The target was an HTH luxR-type domain-containing protein from Kitasatospora.

Target sequence: MTAADQQDAVHLTRLRDLTAQEHKLAVLVATGIGPRGIAAAPGPYRSTEAARKAVEALLRRTGARTRPQLSGWMAAAGLISAPIDTEGVAAARSGLPPRCLTILYGWADGLTTEAVARVLGLGAAQKSMAAYLRTLFLRLGVWSPEEAVVVGVLTGLVEPAPPGEAAS

Starting antibody Fv, numbered sequentially along each chain: VH: QVQLVQSGAEVKKPGSSVKVSCKASGGTSSDLIISWVRQAPGQGLEWMGRILLSRGKANYAQKFQGRVTITADESTSTAYMELSSLRSEDTAVYYCASENFQEDSWRDGLAIWGQGTMVTVSS VL: DIQMTQSPSSLSASVGDRVTITCRASQGDDDFLAWYQQKPGKAPKLLIYDADKLQTGVPSRFSGSGSGTDFTFTISSLQPEDIATYYCQQQDYGDMTFGGGTKVEIK

Predicted structure:
């Protein structure tokens, strides 16, 4: 067993050791729902602040830097899933435009949308960035970075990086 | 130019559900994003959710998560909003509105509005 | 999730006055903001999109500015037909949020 295999095993164990409540929270996060939506959903988080803190704690416990990164890890481990329509399968087969793939890889690697925009030489709110996000969301049939990464993982467009590695 | 036409006014009892339709016509409607916005009498605008008409993919405002279901029938270019477990506070005008996909930006604002559908919830 | 604070909630001004309405978002870094006009009994009408872009057919006395968390809507010379309630609206990838509205009246 290599050092990389041992790190992958520890990582998967950490994800699989989540409580049922933490796993349910990760499922909600993977839908792109924010802290207010989490607080409104059935569960123990009765305020937006409690939900926000619970998500922050979940990220710390799993070692994820961002919500999309956690969602990708959970999908790759088989711990969450999403339905994928025929257009999503077709997008996976034909590939995405290179800049859309860069965005998807960046989110899966724990970069913020702002950080990915800098990688592309763009501002996060610039019209070029918005156009790439529109294309990516339309092709994958999603509304959020979390959903995009989940679909990307499930279709094989992206493979999440292990914890602790960051591309800059 | 796309036009949005909604179904007629409804009177409902508490605890029931309502389903409002929004038909898009004119122009190219396959890429439309249809949002649902409500307004209680004398109150402001509340976004409820939206759907990508061509993909049938919806997302919802946190307040309405679990009570609202937005669906689409692409073959008729029609979006539907269903609100369940109705309460008197759900008495409002319900609008559908379109985000214009023909711009370079994902968030172009709601340029086209339906006429509104009054839903009254009373016993 | 975005919270929009729109102010003032109401104002009265004279014909010809400059009217200013502000919106502040709880989260920064998003330039995707729109302004709407709504007259009683009517659906809202889009005036400004992308913070500062005038929708087709909207008079040039209406303008928008701002970025990040702070946005401003201006009527350069208030006209009688501008009596309405005005709403800002911002969105991120998964949500849209309207401000609380500003009722504009003539003195």

Nothing here was measured: all structures and effects on binding were computed predictions.

## Step 1

Heavy-chain R107G, in CDR-H3, strengthened predicted binding, and the variant became the incumbent. Neither arginine nor glycine touched the target consistently, and light-chain Asp31 lost its contact with target Ala125, so the contacts did not explain the gain.

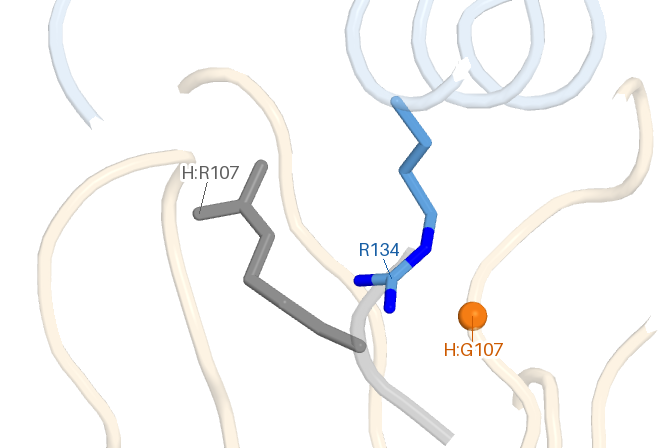
Heavy-chain R107G near target Arg134, with the old side chain in gray, the new in orange and target residues in blue. Throughout, dashed lines are the polar contacts of just the one model drawn; the text goes by what most predictions agree on, which may be fewer bonds.

## Step 2

With heavy-chain L52M and light-chain G94R, predicted binding was much stronger, and both edits were kept. In CDR-H2, Leu52 had rested against target Leu138 and Trp143; the longer, flexible methionine also reached Phe137 and Gly141. In CDR-L3, Gly94 had only grazed target Trp143, whereas arginine lay against Gly32, Trp143 and Ser144 and formed a salt bridge with Glu147, which heavy-chain Lys57 relinquished. Fuller coverage around Trp143 probably helped, though the edits' shares could not be separated.

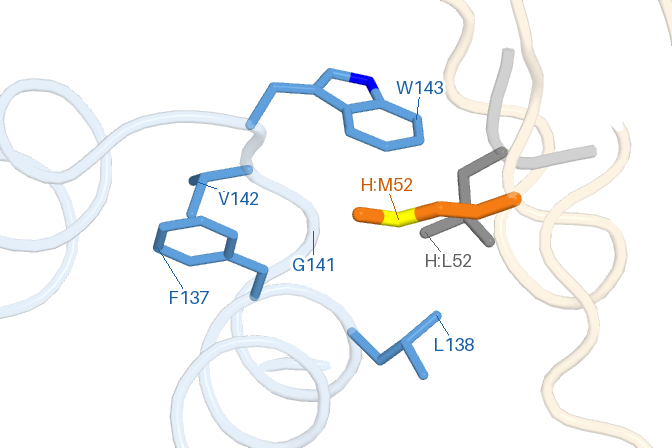
Heavy-chain L52M with target Phe137, Leu138, Gly141, Val142 and Trp143.

## Step 3

Heavy-chain D31T, R50M and K57S, together with light-chain Y93F, were predicted to be very harmful and were discarded. Heavy-chain Thr31 in CDR-H1 remained peripheral. In CDR-H2, Met50 preserved the contact with target Trp143, and Ser57 hydrogen-bonded to Trp143 and the Gly141 backbone. In CDR-L3, phenylalanine lacked the hydroxyl needed for Tyr93's hydrogen bond to target Thr113; it kept Phe137 and gained Arg134 but left Ser144 and Pro145. That was a plausible cause, although no edit was isolated.

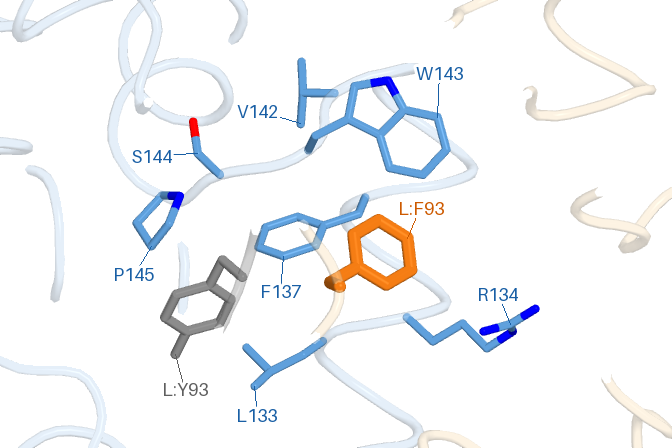
Light-chain Y93F with target Leu133, Arg134, Phe137 and Val142 through Pro145.

## Step 4

Heavy-chain D108W and light-chain D92Y gave stronger predicted binding and were carried forward. Asp108 in CDR-H3 had only brushed target Lys127, but tryptophan settled against Leu133 and Phe137, a hydrophobic helix surface suited to a large ring. In CDR-L3, Tyr92 reached target Gly34, where aspartate had made no lasting contact. Heavy-chain Lys57 also gained a salt bridge with target Asp85. Either new ring may have contributed.

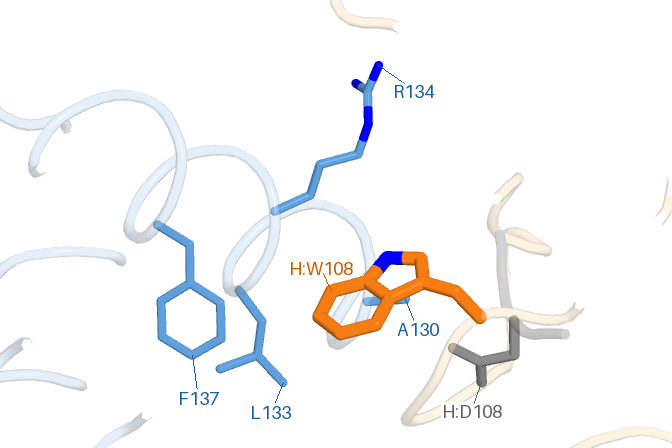
Heavy-chain D108W with target Ala130, Leu133, Arg134 and Phe137, the old binder overlaid on the new pose.

## Step 5

After heavy-chain R50F and light-chain Y93W, predicted binding was far weaker, and the incumbent stood. Heavy-chain Arg50 had lain against target Trp143, while light-chain Tyr93 had bonded to Thr113 and contacted Phe137, Ser144 and Pro145. The variant could not be placed reliably on the target, so its contacts were unknown. Aromatic character alone evidently did not suffice at both sites.

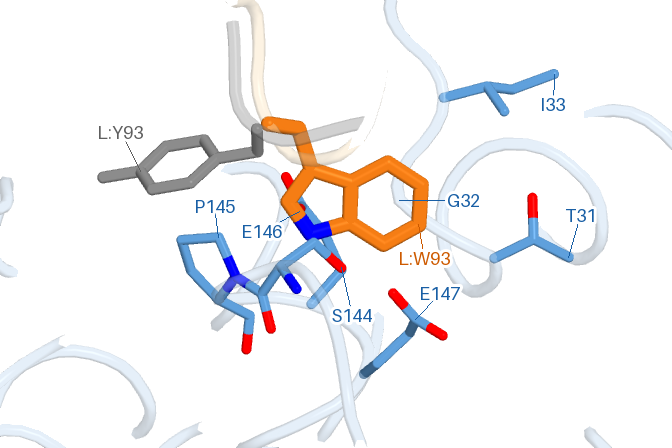
Light-chain Y93W, overlaid on the earlier design's pose, with target Thr31 through Ile33 and Ser144 through Glu147.

## Step 6

The pairing of heavy-chain K57F with light-chain T97I was predicted to be harmful and was dropped. Phe57 stayed beside target Gly141 and touched Asp85 but could not reproduce lysine's salt bridge to it. Ile97 in CDR-L3 made firmer contact with target Arg36 than threonine had. A nonpolar ring beside a carboxylate may have cost more than the added contact returned.

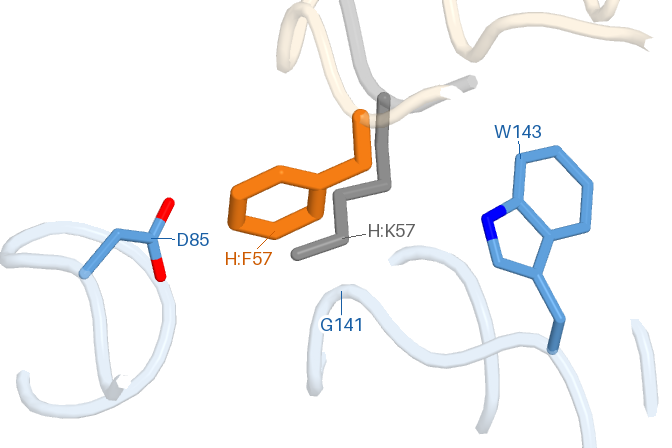
Heavy-chain K57F with target Asp85, Gly141 and Trp143.

## Step 7

Heavy-chain K57S and W106R were predicted to be harmless but brought no gain, so neither was kept. Ser57 gave up the salt bridge to target Asp85 and hydrogen-bonded to the Gly141 backbone. Position 106 in CDR-H3 stayed marginal, skimming target Ala131 instead of Ala130. The pose shifted, and heavy-chain Trp108 lost target Phe137. The result suggested that the bridge from position 57 was dispensable and that K57S alone did not account for step 3.

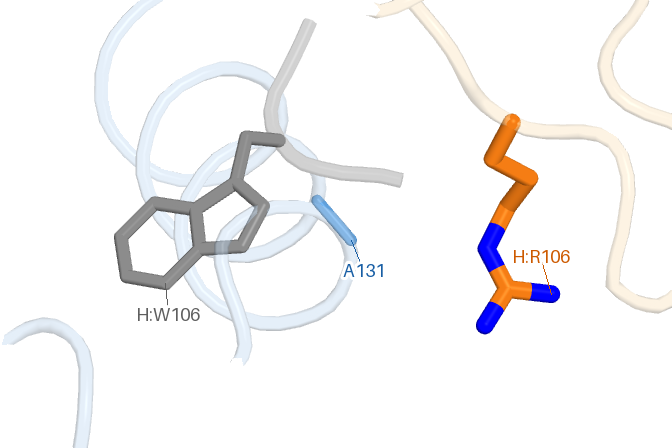
Heavy-chain W106R with target Ala131, the old binder overlaid on the new pose.

## Step 8

Heavy-chain R55K with light-chain Y93D weakened predicted binding, leaving the incumbent unchanged. Arg55 in CDR-H2 had formed salt bridges with target Asp85 and Glu87 and hydrogen bonds to the Leu138 and Arg139 backbone. In a shifted pose, lysine contacted only Gly141. Light-chain Asp93 lost all of the tyrosine's contacts and merely grazed target Gly32. Either edit could have displaced the binder.

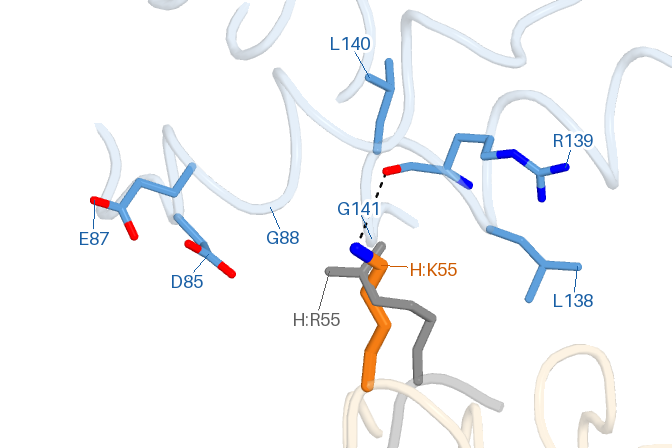
Heavy-chain R55K with target Asp85, Glu87, Gly88 and Leu138 through Gly141.

## Step 9

Heavy-chain R55K and S105T were combined with light-chain D30L and D31T. Predicted binding was stronger, and this variant became the incumbent. With light-chain Tyr93 present, heavy-chain Lys55 kept the salt bridges to target Asp85 and Glu87 and the hydrogen bond to the Arg139 backbone, which pointed to Y93D as the likelier problem in step 8.

In CDR-L1, Leu30 rested against target Thr113, which aspartate had scarcely reached. Heavy-chain Thr105 in CDR-H3 and light-chain Thr31, like their predecessors, made no persistent contact. Removing negative charge near target Glu114 may have helped, but no single edit could be credited.

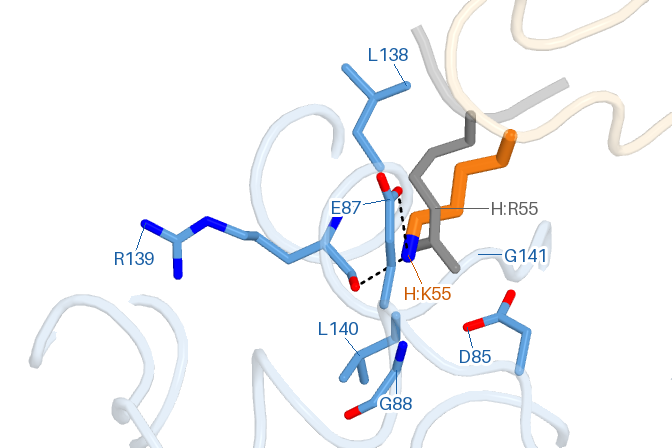
Heavy-chain R55K with target Asp85, Glu87, Gly88 and Leu138 through Gly141.

## Step 10

Heavy-chain S54R left predicted binding essentially unchanged and was not adopted. Serine in CDR-H2 had been at the fringe of target Glu87, and arginine formed a salt bridge with it. Because heavy-chain Lys55 already paired with that glutamate, another positive partner may have had little to add.

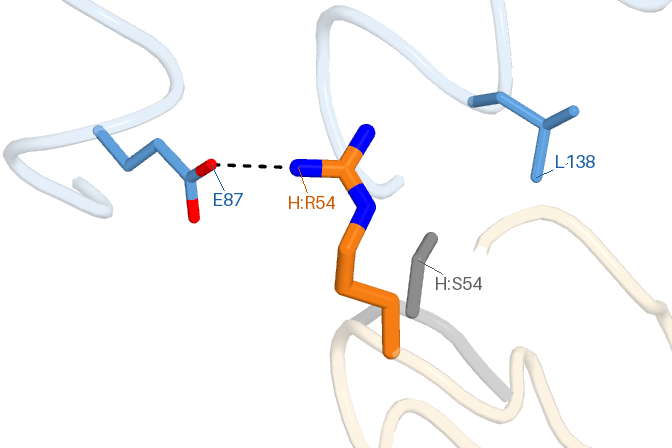
Heavy-chain S54R with target Glu87 and Leu138.

## Step 11

Heavy-chain I33R, in CDR-H1, was predicted to be severely harmful and was rejected. Isoleucine had nestled against target Leu138 and Trp143. Arginine retained Trp143 and hydrogen-bonded to the Arg134 backbone, but it lost Leu138 and brought its positive charge close to that of Arg134. Heavy-chain Lys55 also lost its bond to the target Arg139 backbone. Repulsion and poorer hydrophobic fit probably outweighed the new bond.

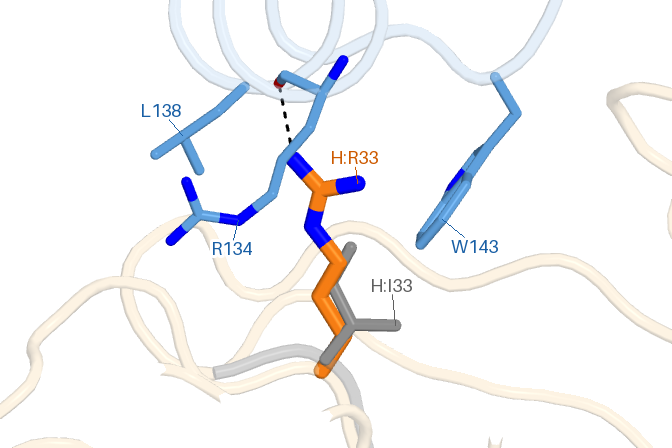
Heavy-chain I33R with target Arg134, Leu138 and Trp143.

## Step 12

Light-chain K53D, in CDR-L2, made predicted binding weaker and was set aside. Aspartate formed a salt bridge with target Lys127, which the original lysine had hardly touched. Elsewhere, heavy-chain Asp31 lost its backbone hydrogen bond to target Arg134, Lys55 its bond to Arg139, and Trp108 its contact with Ala130. The peripheral charge pair appeared to come at the expense of more central interactions.

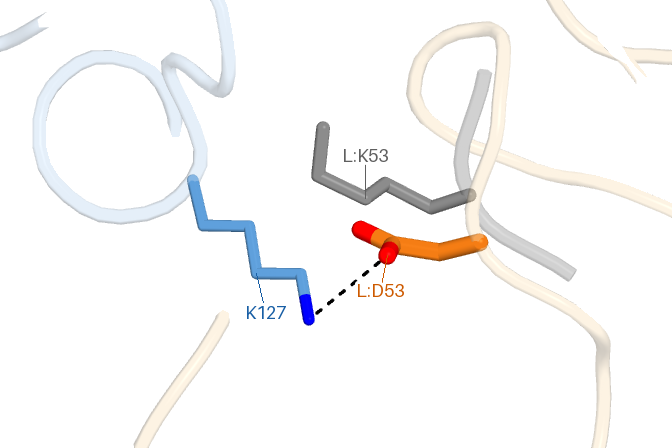
Light-chain K53D with target Lys127.

## Step 13

For heavy-chain D31F and N59L, predicted binding was much weaker, and the incumbent remained. Phe31 preserved the backbone hydrogen bond to target Arg134, and Leu59 in CDR-H2 touched Trp143 as asparagine had, so neither hydrophobic side chain found a new partner. Light-chain Asp29 lost its hydrogen bonds to target Thr113, and heavy-chain Lys55 its bond to Arg139. The local contacts did not explain so large a decline.

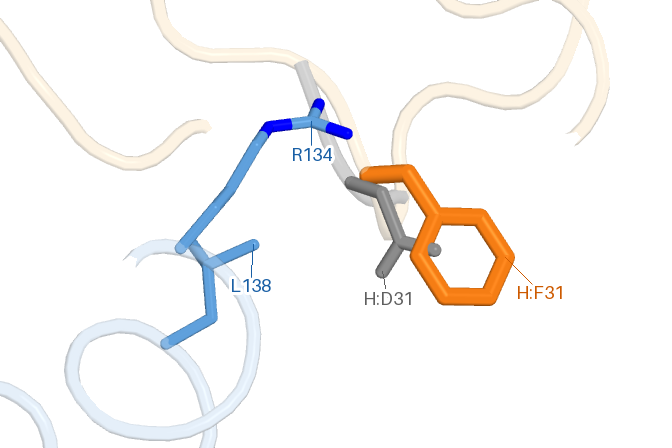
Heavy-chain D31F with target Arg134 and Leu138.

## Step 14

Heavy-chain I33T, S54N and K55H, plus light-chain D50Q, were predicted to be strongly harmful, and none was retained. The smaller, polar Thr33 kept target Trp143 but lost Leu138. Histidine, usually uncharged, stayed against target Glu87 and Gly141 and bonded to the Leu138 backbone, but formed neither of Lys55's salt bridges. Heavy-chain Asn54 and light-chain Gln50, in CDR-L2, made only glancing contacts. Positions 33 and 55 were therefore the likeliest sources of the loss.

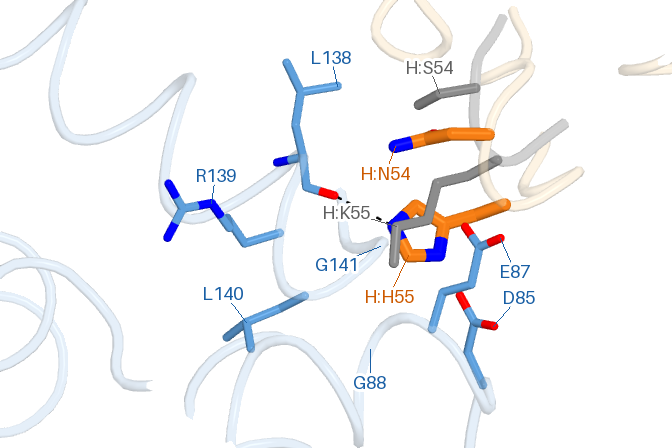
Heavy-chain K55H and S54N with target Asp85, Glu87, Gly88 and Leu138 through Gly141.

## Step 15

Heavy-chain K57G reduced predicted binding strength and was not kept. Lysine had lain against target Trp143, whereas glycine offered it only a backbone hydrogen bond. Since serine had been tolerated alongside another edit in step 7, the penalty may have reflected having no side chain at all, or a looser CDR-H2, more than the loss of charge.

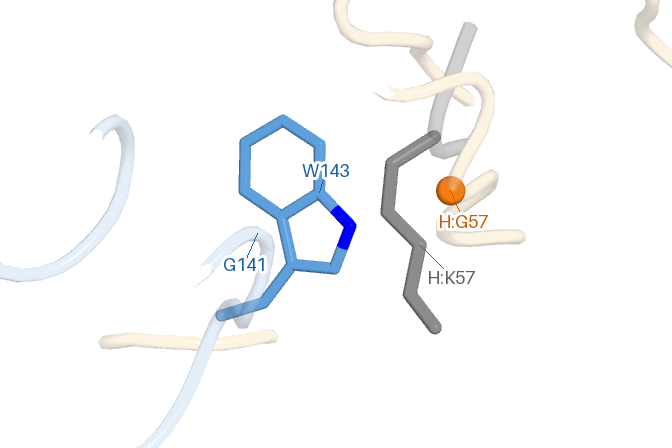
Heavy-chain K57G with target Gly141 and Trp143.

## Step 16

Light-chain F32D and Y93E produced far weaker predicted binding and were discarded. Phe32 in CDR-L1 had covered target Ala130 and Leu133, but aspartate hardly reached Ala130. Glu93 only brushed target Trp143, forfeiting the tyrosine's bond to Thr113 and its contacts with Phe137, Ser144 and Pro145. Carboxylates were probably poor substitutes for rings on this largely nonpolar surface.

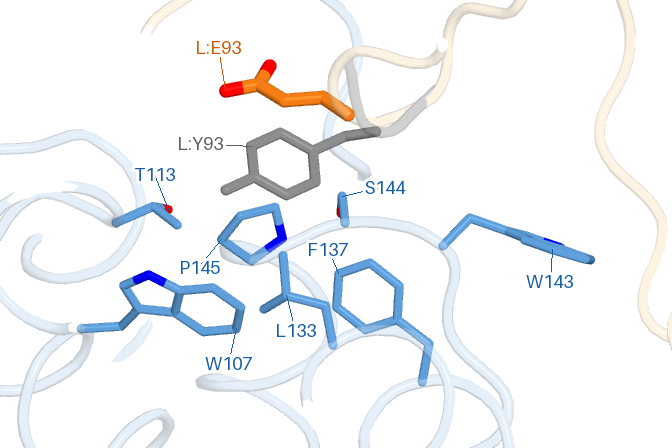
Light-chain Y93E with target Trp107, Thr113, Leu133, Phe137 and Trp143 through Pro145.

## Resulting design

The best design was the incumbent from step 9. It carried heavy-chain L52M, R55K, S105T, R107G and D108W and light-chain D30L, D31T, D92Y and G94R. Its interface was modelled with confidence, and its predicted binding was far stronger than that of the starting design.

Final sequence: VH: QVQLVQSGAEVKKPGSSVKVSCKASGGTSSDLIISWVRQAPGQGLEWMGRIMLSKGKANYAQKFQGRVTITADESTSTAYMELSSLRSEDTAVYYCASENFQEDTWGWGLAIWGQGTMVTVSS VL: DIQMTQSPSSLSASVGDRVTITCRASQGDLTFLAWYQQKPGKAPKLLIYDADKLQTGVPSRFSGSGSGTDFTFTISSLQPEDIATYYCQQQYYRDMTFGGGTKVEIK

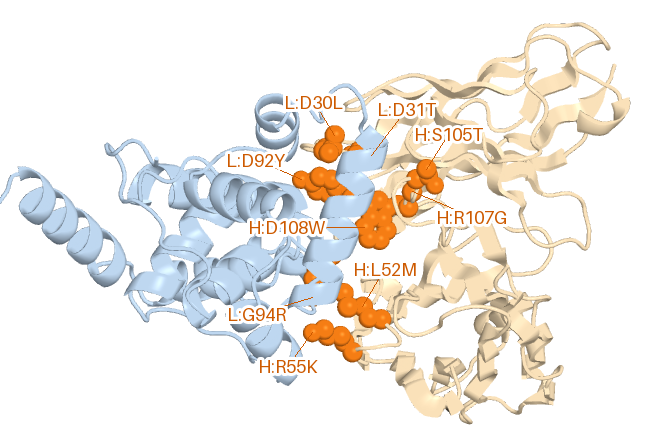
The final complex, with the target in pale blue, the binder in pale orange and side chains differing from the start as orange spheres.

## What the predictions favored

The predictions favored hydrophobic coverage of the target helix from Ala130 to Leu138 and of the adjacent loop residue Trp143. Heavy-chain Ile33 and Met52 supplied aliphatic side chains against Leu138 and Trp143, while heavy-chain Trp108 and light-chain Phe32 supplied rings against Ala130 and Leu133. Heavy-chain Arg50, Lys57 and Asn59 also lined Trp143. Light-chain Tyr93 combined a ring against target Phe137 and Pro145 with a hydrogen bond to Thr113. Every variant replacing it had weaker predicted binding, although each carried other edits too.

Around this core, the predictions favored positive side chains facing target acids: lysine or arginine at heavy-chain position 55 for Asp85 and Glu87, and arginine at light-chain position 94 for Glu147. They disfavored arginine at heavy-chain position 33 beside target Arg134, glycine at heavy-chain position 57, and variants with acids in place of the light-chain interface rings. Added salt bridges at the rim, to target Glu87 or Lys127, brought no predicted benefit, and edits that disturbed established contacts to make one were best avoided.